# Reading an antibody interface with the exonuclease VII small subunit

The starting design is an antibody Fv that sits across a mostly helical face of the exodeoxyribonuclease VII small subunit from Helicobacter. All structures and binding effects described here are model predictions, and experiments might show something different.

Target sequence: MNKNKKNDNIKSDSFEDHLMIVQQYIEKLGDENITLHQSMEFYKEGMQTLKKAQKMLEDAKIRCQELKAQFDEQVDKKEV

Starting design: VH: QVQLQESGPGLVKPSETLSLTCTVSGFSISDYDHHWVRQAPGKGLEWLGVIDDDGDTEYNTPFTSRLTISVDTSKNQFSLKLSSVTAADTAVYYCARGYLPASPYWGQGTLVTVSS VL: EIVLTQSPDFQSVTPKEKVTITCRASQSVYIFLHWYQQKPDQSPKLLIKHGDSLVSGIPSRFSGSGSGTDFTLTINSLEAEDAATYYCQQTTWFPFTFGQGTKLEIK

The two are predicted to dock like this:
Amino acid sequence: MNKNKKNDNIKSDSFEDHLMIVQQYIEKLGDENITLHQSMEFYKEGMQTLKKAQKMLEDAKIRCQELKAQFDEQVDKKEV
Amino acid sequence: QVQLQESGPGLVKPSETLSLTCTVSGFSISDYDHHWVRQAPGKGLEWLGVIDDDGDTEYNTPFTSRLTISVDTSKNQFSLKLSSVTAADTAVYYCARGYLPASPYWGQGTLVTVSS
Amino acid sequence: EIVLTQSPDFQSVTPKEKVTITCRASQSVYIFLHWYQQKPDQSPKLLIKHGDSLVSGIPSRFSGSGSGTDFTLTINSLEAEDAATYYCQQTTWFPFTFGQGTKLEIK
């Protein structure tokens, strides 16, 4: 069965996936049975995942700025 | 295109050090976790250890005294050294890339036989 | 160390039928449970990550469910190429561990 032409991914490593993973690390930090070493590991992994999500936002902001510039260029051409 | 490829000697004598290299391409080696996994003939998968993007390592308990995982960012390589090998270390060795910690990319595997 | 117990160890299955494989963890691994397929002389291939997320390029007949300690891999219309050994892996607690494997054969 074909799942439309969008058969690349049903789920991917989206921004939302990164946030979900961060939430899981927060829950793991609340586990009453973790050691200090495990807490430091989960904190590190959670922060690294959050940093990756923040980079995705910065890249998206840059892309939006590029598209806006392209859009404004086309509008300027029509006024000439 | 992400690729990982194991290389190293296929035959190692008992008591010597097994040394393998994983050469990577298509990604920055410093952005991911790097795992070694092995599989003895006819057996299941055994996780050996990981080196993360900060150079921190974690090793499976039986290997803590014998295993070293390291990275060489200038060569896009990470390595495994397993000292004092015995016949029980005969296995196919895989390298894998970890992220969000799942491993979607693996090398093809290399058989290492420990024999006199 | 977290023990992952798969069930069944082995199953012979008729094509087009539904197959269910379970993985039970000895303590909670949250969502960090992944399913791999391995055919003879090949590397493991990631099918499902984080309990229920289908990996890009994997057929939609594969699905995963569960969180915590009880996880399930489902193949919703078995095809001949699905004959393989299936492993679960947890990545919450060091050392990371794999289940013992489930071998599927085609009748």

Antibody residues carry the prefix H: for the heavy chain or L: for the light chain, and residues without a prefix belong to the target. Numbering runs sequentially along each chain.

In the heavy chain, an acidic CDR-H2 loop forms salt bridges with Lys44 and hydrogen bonds with Gln48, while CDR-H3 rests against His18. In the light chain, CDR-L1 follows the helix from Met20 to Lys28, and CDR-L3 reaches over to Gln38, Glu41 and Phe42. The framework residue L:Lys49 adds a salt bridge to Asp13.

## The aromatic residues of CDR-H3 and CDR-L1

The first design combines H:D33N and H:Y99R. H:Asp33 lies near the similarly charged Glu45, while H:Tyr99 hydrogen-bonds to His18 and rests against both His18 and Lys52. Predicted affinity decreases sharply, and the complex cannot be modelled reliably. Removing an acid beside Glu45 looks harmless, which makes the lost tyrosine the likelier cause, but the two effects cannot be separated.

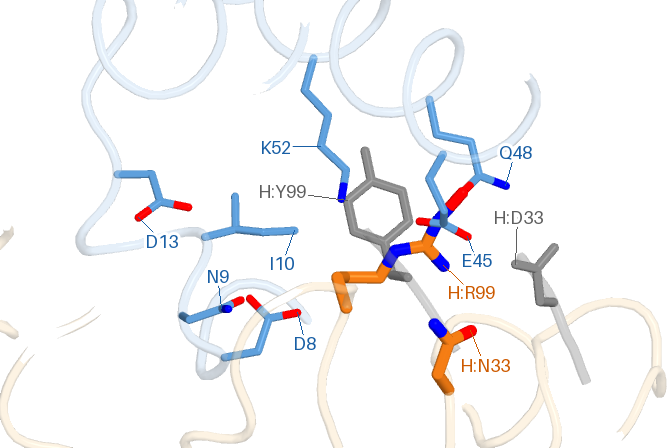
H:Y99R and H:D33N, with old side chains in gray, new ones in orange and target residues, including Asp13, Glu45 and Lys52, in blue. Throughout, dashed lines are the polar contacts of just the one model drawn; the text goes by what most predictions agree on, which may be fewer bonds.

L:F32R replaces a ring that lies against Ile21, Gln24, Tyr25 and Lys28. The calculation strongly disfavors it and finds no convincing binding arrangement. Arginine probably covers this patch less well than a flat, nonpolar ring, and it would bring a positive charge close to Lys28.

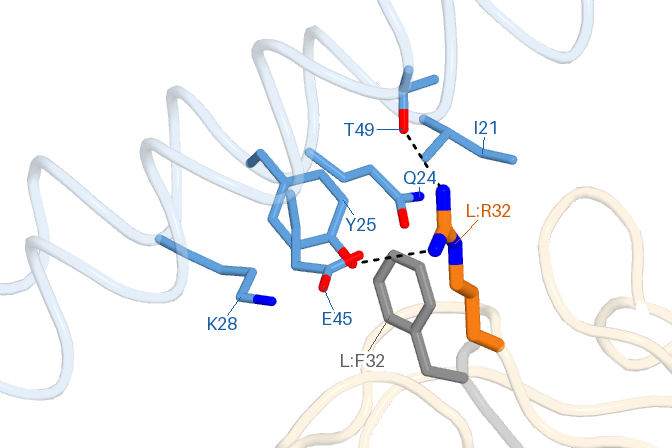
L:F32R with target residues including Ile21, Gln24, Tyr25 and Lys28.

Next, H:Y99H changes the tyrosine at His18, and L:D52Q changes a residue with no consistent target contact. Predicted affinity decreases. There is no trustworthy structure to inspect, but the smaller histidine may be unable to reproduce the tyrosine's packing and hydrogen bond.

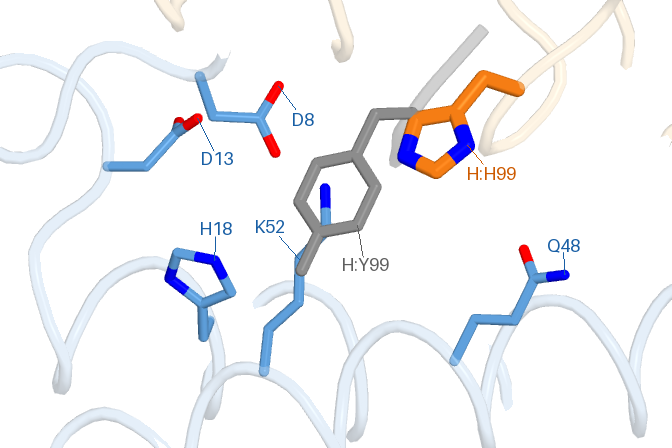
H:Y99H near Asp13, His18 and Lys52 of the target.

Another design pairs H:D56Q, at an aspartate salt-bridged to Lys44, with L:F32V, at the ring spanning Ile21 to Lys28. It is disfavored by the calculation, and its placement is uncertain. Glutamine cannot form a salt bridge and valine covers less surface than phenylalanine, so either could contribute. The starting design remains the best design so far.

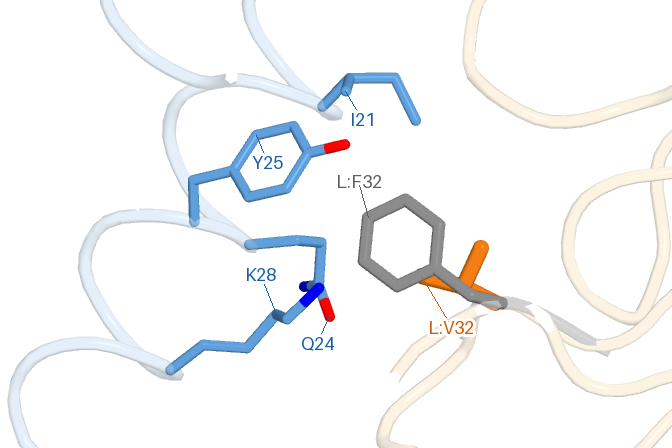
L:F32V laid onto the earlier design's pose, beside Ile21, Gln24, Tyr25 and Lys28.

## Around Glu45 and Lys28

H:P101K and L:W93F come together. The proline only grazes Tyr25, whereas the tryptophan lies against Asp31, Ile34, Gln38 and Phe42. Predicted affinity increases, and both substitutions are carried forward.

H:Lys101 forms a salt bridge with Glu45, and H:Asp33 and H:Asp52 no longer sit close to that acid. The smaller L:Phe93 keeps only the contacts with Gln38 and Phe42. Giving Glu45 a positive partner is a plausible source of the gain, although neither substitution is tested alone.

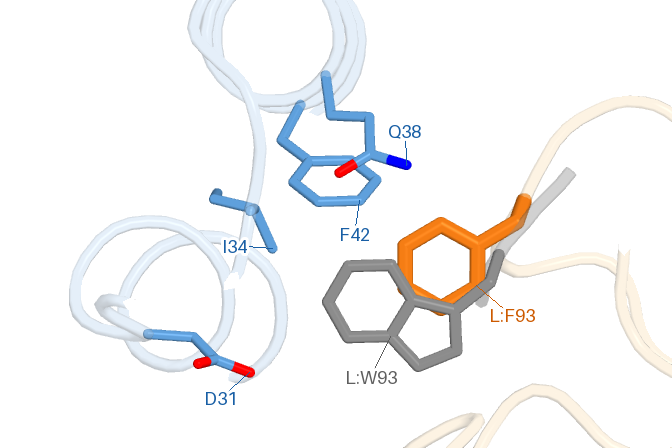
L:W93F with Asp31, Ile34, Gln38 and Phe42.

On this new background, L:T92S removes a methyl group from a threonine that touches Lys28 and Phe42. The calculation strongly favors the change, making this the best design so far. L:Ser92 hydrogen-bonds to Lys28 through both its backbone and its side chain. The unbranched serine probably has more freedom to orient its hydroxyl and leaves room for the lysine to approach.

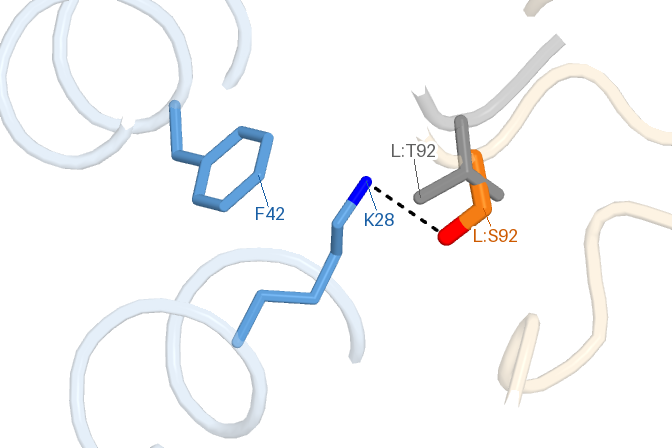
L:T92S beside Lys28 and Phe42.

The next design alters two tyrosines, through H:Y99F and L:Y30R. H:Tyr99 now contacts Asp13, His18 and Lys52 and hydrogen-bonds to His18, while L:Tyr30 lies along Glu27 and Lys28 and hydrogen-bonds to Asp31. A large decrease in predicted affinity follows, with no dependable model of the complex. The missing hydroxyl at H:99 may matter, as may trading a ring for a positive charge beside Lys28.

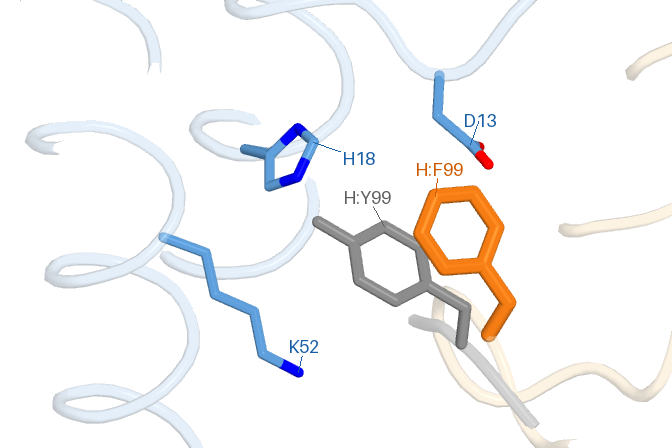
H:Y99F laid onto the earlier design's pose, with Asp13, His18 and Lys52.

L:I31H replaces an isoleucine resting on Met20 and Gln24, while L:S92L replaces the serine bonded to Lys28. This pair is heavily disfavored by the calculation, and the binding geometry is unresolved. Leucine has no hydroxyl to offer Lys28, and histidine may be too polar a neighbor for Met20.

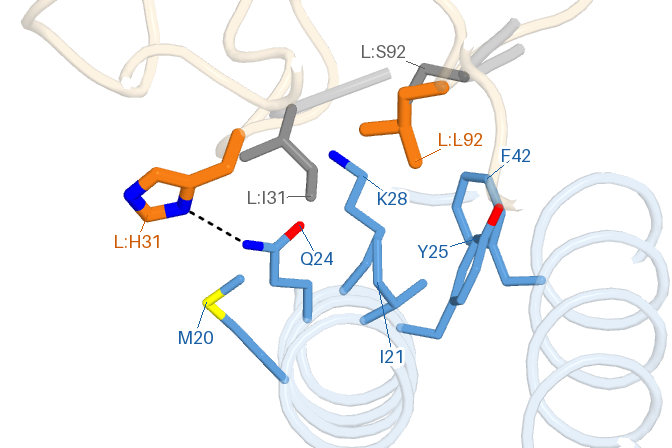
L:S92L and L:I31H with target residues including Met20, Gln24, Lys28 and Phe42.

## The light chain along the helices

L:F32G removes the side chain covering Ile21, Gln24, Tyr25 and Lys28, and L:S53D adds an acid where serine has no lasting contact. Predicted affinity decreases. L:Gly32 makes no regular contact with the target, and L:Asp53 lands near another acid, Asp17. Elsewhere, L:Ile31 gains a backbone hydrogen bond to Gln24 and L:Phe93 loses touch with Gln38. Lost packing and charge repulsion are both reasonable explanations.

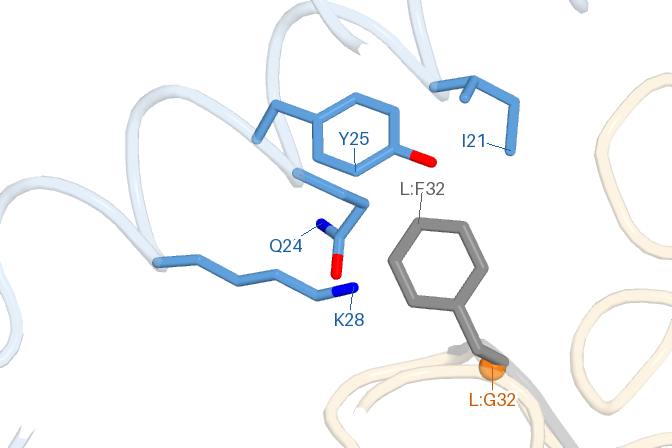
L:F32G opposite Ile21, Gln24, Tyr25 and Lys28.

With L:F93Q, a polar amide takes the place of the ring touching Gln38 and Phe42. Predicted affinity is essentially unchanged, and phenylalanine is retained. L:Gln93 still meets Phe42 and hydrogen-bonds to Gln38. In addition, the backbone of L:Phe94 bonds to Glu41 and H:Lys101 settles against Glu45, while L:Phe32 loses its contact with Lys28. These gains and losses appear to cancel.

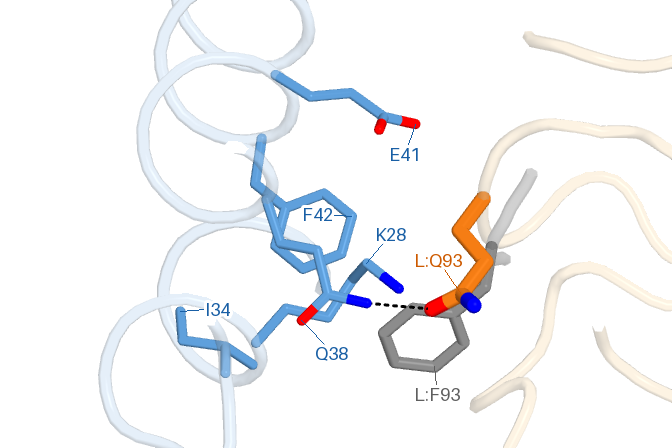
L:F93Q with target residues including Gln38, Glu41 and Phe42.

L:Y30H and L:S92Y change two neighbors of Lys28: the tyrosine that also reaches Glu27 and Asp31, and the serine that hydrogen-bonds to the lysine. Predicted affinity decreases steeply.

L:His30 stays against Glu27 and Lys28 but lacks the bond to Asp31. L:Tyr92 bonds to Asp31 instead, touches Lys28 and Phe42, and keeps the backbone bond to Lys28. Losing the serine's side-chain bond may contribute, but the contacts do not readily explain so large a drop.

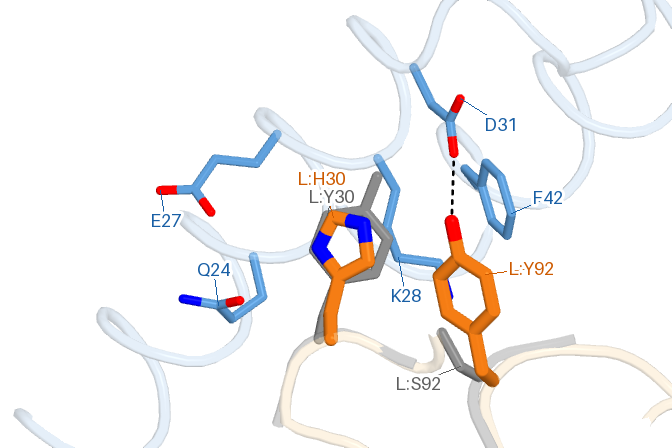
L:Y30H and L:S92Y around Glu27, Lys28, Asp31 and Phe42.

L:I31Q and L:F32Y add polar groups where isoleucine meets Met20 and Gln24 and phenylalanine spans Ile21 to Lys28. The calculation strongly disfavors this design. L:Gln31 touches only Gln24, while L:Tyr32 hydrogen-bonds to Gln24 and rests on Lys28. Their contacts with Met20, Ile21 and Tyr25 are gone, and L:Tyr30 leaves Glu27. The new hydrogen bond seems a poor exchange for the nonpolar packing.

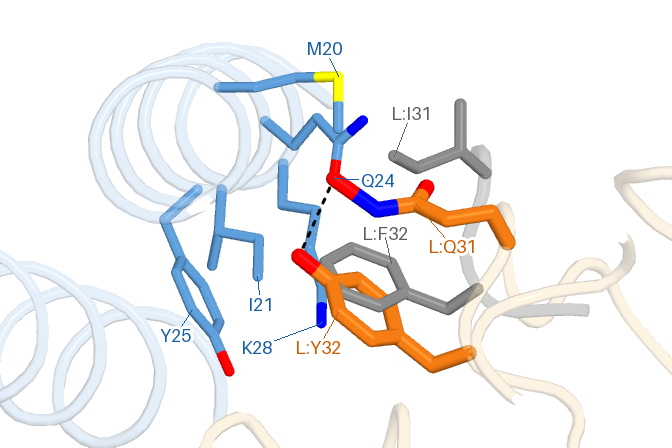
L:F32Y and L:I31Q along Met20, Ile21, Gln24, Tyr25 and Lys28.

## CDR-H2 and the light-chain loops

H:D54E lengthens an aspartate that hydrogen-bonds to Gln48, and L:F94Y adds a hydroxyl to the ring against Glu41. Predicted affinity stays about level, so neither is kept. H:Glu54 maintains the bond to Gln48 and forms a salt bridge with Lys44, while L:Tyr94 still lies on Glu41. Lys44 already has acidic partners, which may be why another adds little.

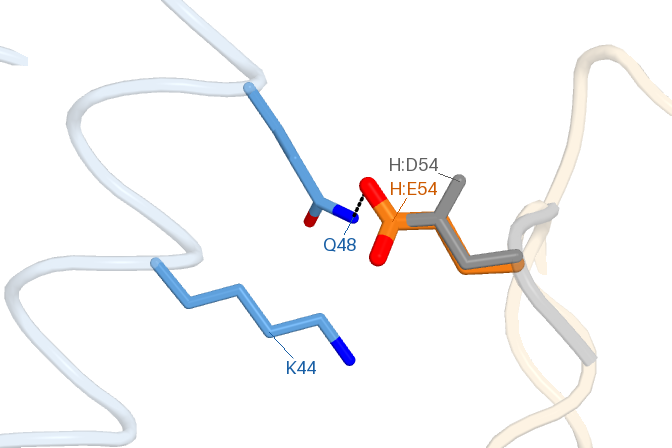
H:D54E beside Lys44 and Gln48.

L:L54D puts a charge in place of a leucine that just brushes Ile10. The calculation shows no clear preference, and leucine stays. The aspartate makes only glancing contact with Lys11, suggesting that this position is too peripheral for either side chain to matter much.

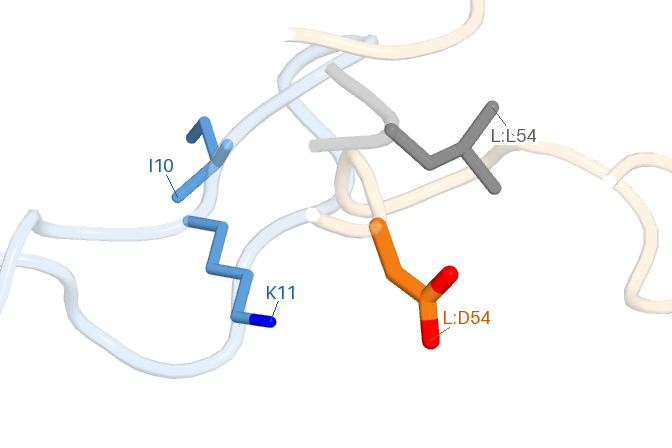
L:L54D near Ile10 and Lys11.

Another design combines L:F32I, at the ring covering Ile21, Gln24, Tyr25 and Lys28, with L:S92Y, at the serine bonded to Lys28. The result is a large decrease in predicted affinity.

L:Ile32 reaches only Gln24. L:Tyr92 spreads over Gln24, Tyr25, Lys28 and Phe42 and bonds to the backbone of Gln24, but makes no hydrogen bond to Lys28. L:Tyr30 gives up Lys28 and Asp31 for Gln24, and L:Phe93 loses Gln38. The new tyrosine seems to occupy some of the vacated surface without replacing what the phenylalanine and serine provide.

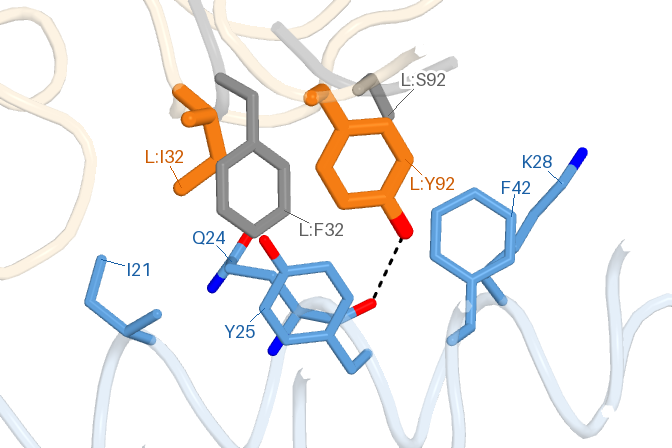
L:S92Y and L:F32I with Ile21, Gln24, Tyr25, Lys28 and Phe42.

H:D53R reverses the charge of an aspartate that now only skims Gln48 and Lys52, and L:F93W returns tryptophan to the position touching Gln38 and Phe42. The pair is favored by the calculation and becomes the best design so far.

H:Arg53 forms a salt bridge with Glu45 and a hydrogen bond with Gln48, while L:Trp93 covers His37, Gln38, Glu41 and Phe42. There are apparent costs: H:Asp33 and H:Asp52 are near Glu45 again, H:Asp52 also approaches Glu41, and L:Tyr30 loses its bond to Asp31. The new charge pairing, the broader ring or both may outweigh them.

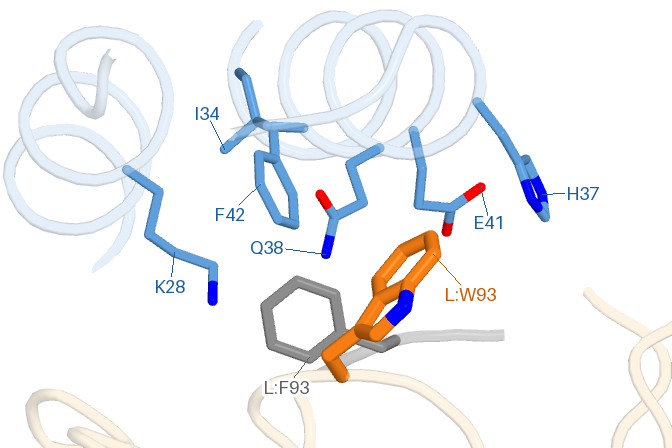
L:F93W with target residues including His37, Gln38, Glu41 and Phe42.

H:D52E extends an acid that pairs with Lys44 while lying close to Glu41 and Glu45. Predicted affinity hardly moves, and aspartate is kept. Glutamate has the same salt bridge and the same acidic neighbors, so the balance of charges probably changes little. Nearby, H:Asp54 trades its bond to Gln48 for packing against Lys44, and H:Asp56 comes close to Glu41.

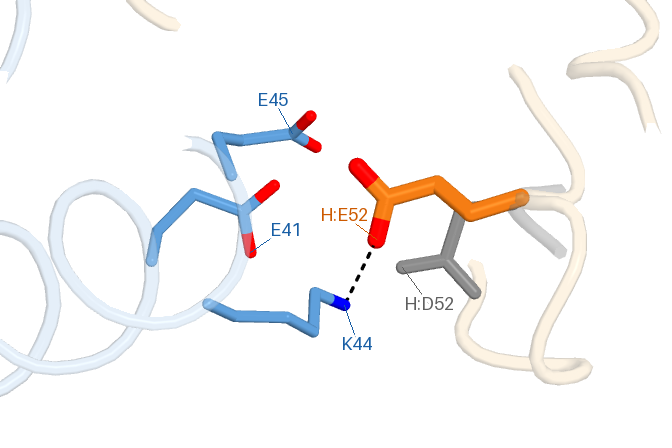
H:D52E with Glu41, Lys44 and Glu45.

## The interface as a whole

The best design overall carries H:D53R, H:P101K and L:T92S, with L:93 back at its starting tryptophan. Its predicted affinity is far higher than that of the starting design, and its interface is modelled with confidence.

Final design: VH: QVQLQESGPGLVKPSETLSLTCTVSGFSISDYDHHWVRQAPGKGLEWLGVIDRDGDTEYNTPFTSRLTISVDTSKNQFSLKLSSVTAADTAVYYCARGYLKASPYWGQGTLVTVSS VL: EIVLTQSPDFQSVTPKEKVTITCRASQSVYIFLHWYQQKPDQSPKLLIKHGDSLVSGIPSRFSGSGSGTDFTLTINSLEAEDAATYYCQQTSWFPFTFGQGTKLEIK

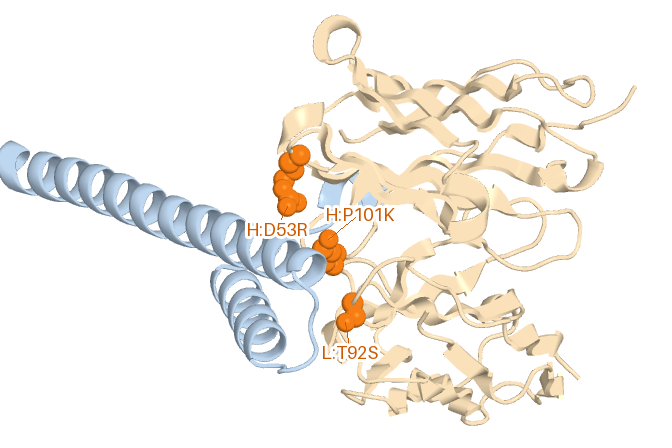
The final complex, with the target in pale blue, the antibody in pale orange and the side chains that differ from the start as orange spheres.

Along the helix from Met20 to Lys28, the predictions favor nonpolar packing next to a small hydrogen-bonding residue. The clearest evidence comes from single substitutions: phenylalanine is strongly preferred to arginine at L:32, and serine to threonine at L:92. Every other design that replaces L:Phe32 or enlarges L:Ser92 is also disfavored. L:Tyr30, L:Ile31 and, over at His18, H:Tyr99 look worth keeping, although they are only ever changed alongside another residue.

Around Lys44 and Glu45, the favored designs offer mixed charges, with CDR-H2 acids for the lysine and H:Arg53 and H:Lys101 for the glutamate. Each of those basic residues arrives with a change at L:93, so its own contribution is inferred. L:93 itself appears tolerant, with tryptophan, phenylalanine and glutamine all reaching Phe42, and lengthening the acids at H:52 or H:54 brings no evident predicted gain. What the predictions argue against is stripping the rings from H:99, L:30 or L:32, making the residues over Met20 and Ile21 more polar, and putting a bulky side chain at L:92 beside Lys28.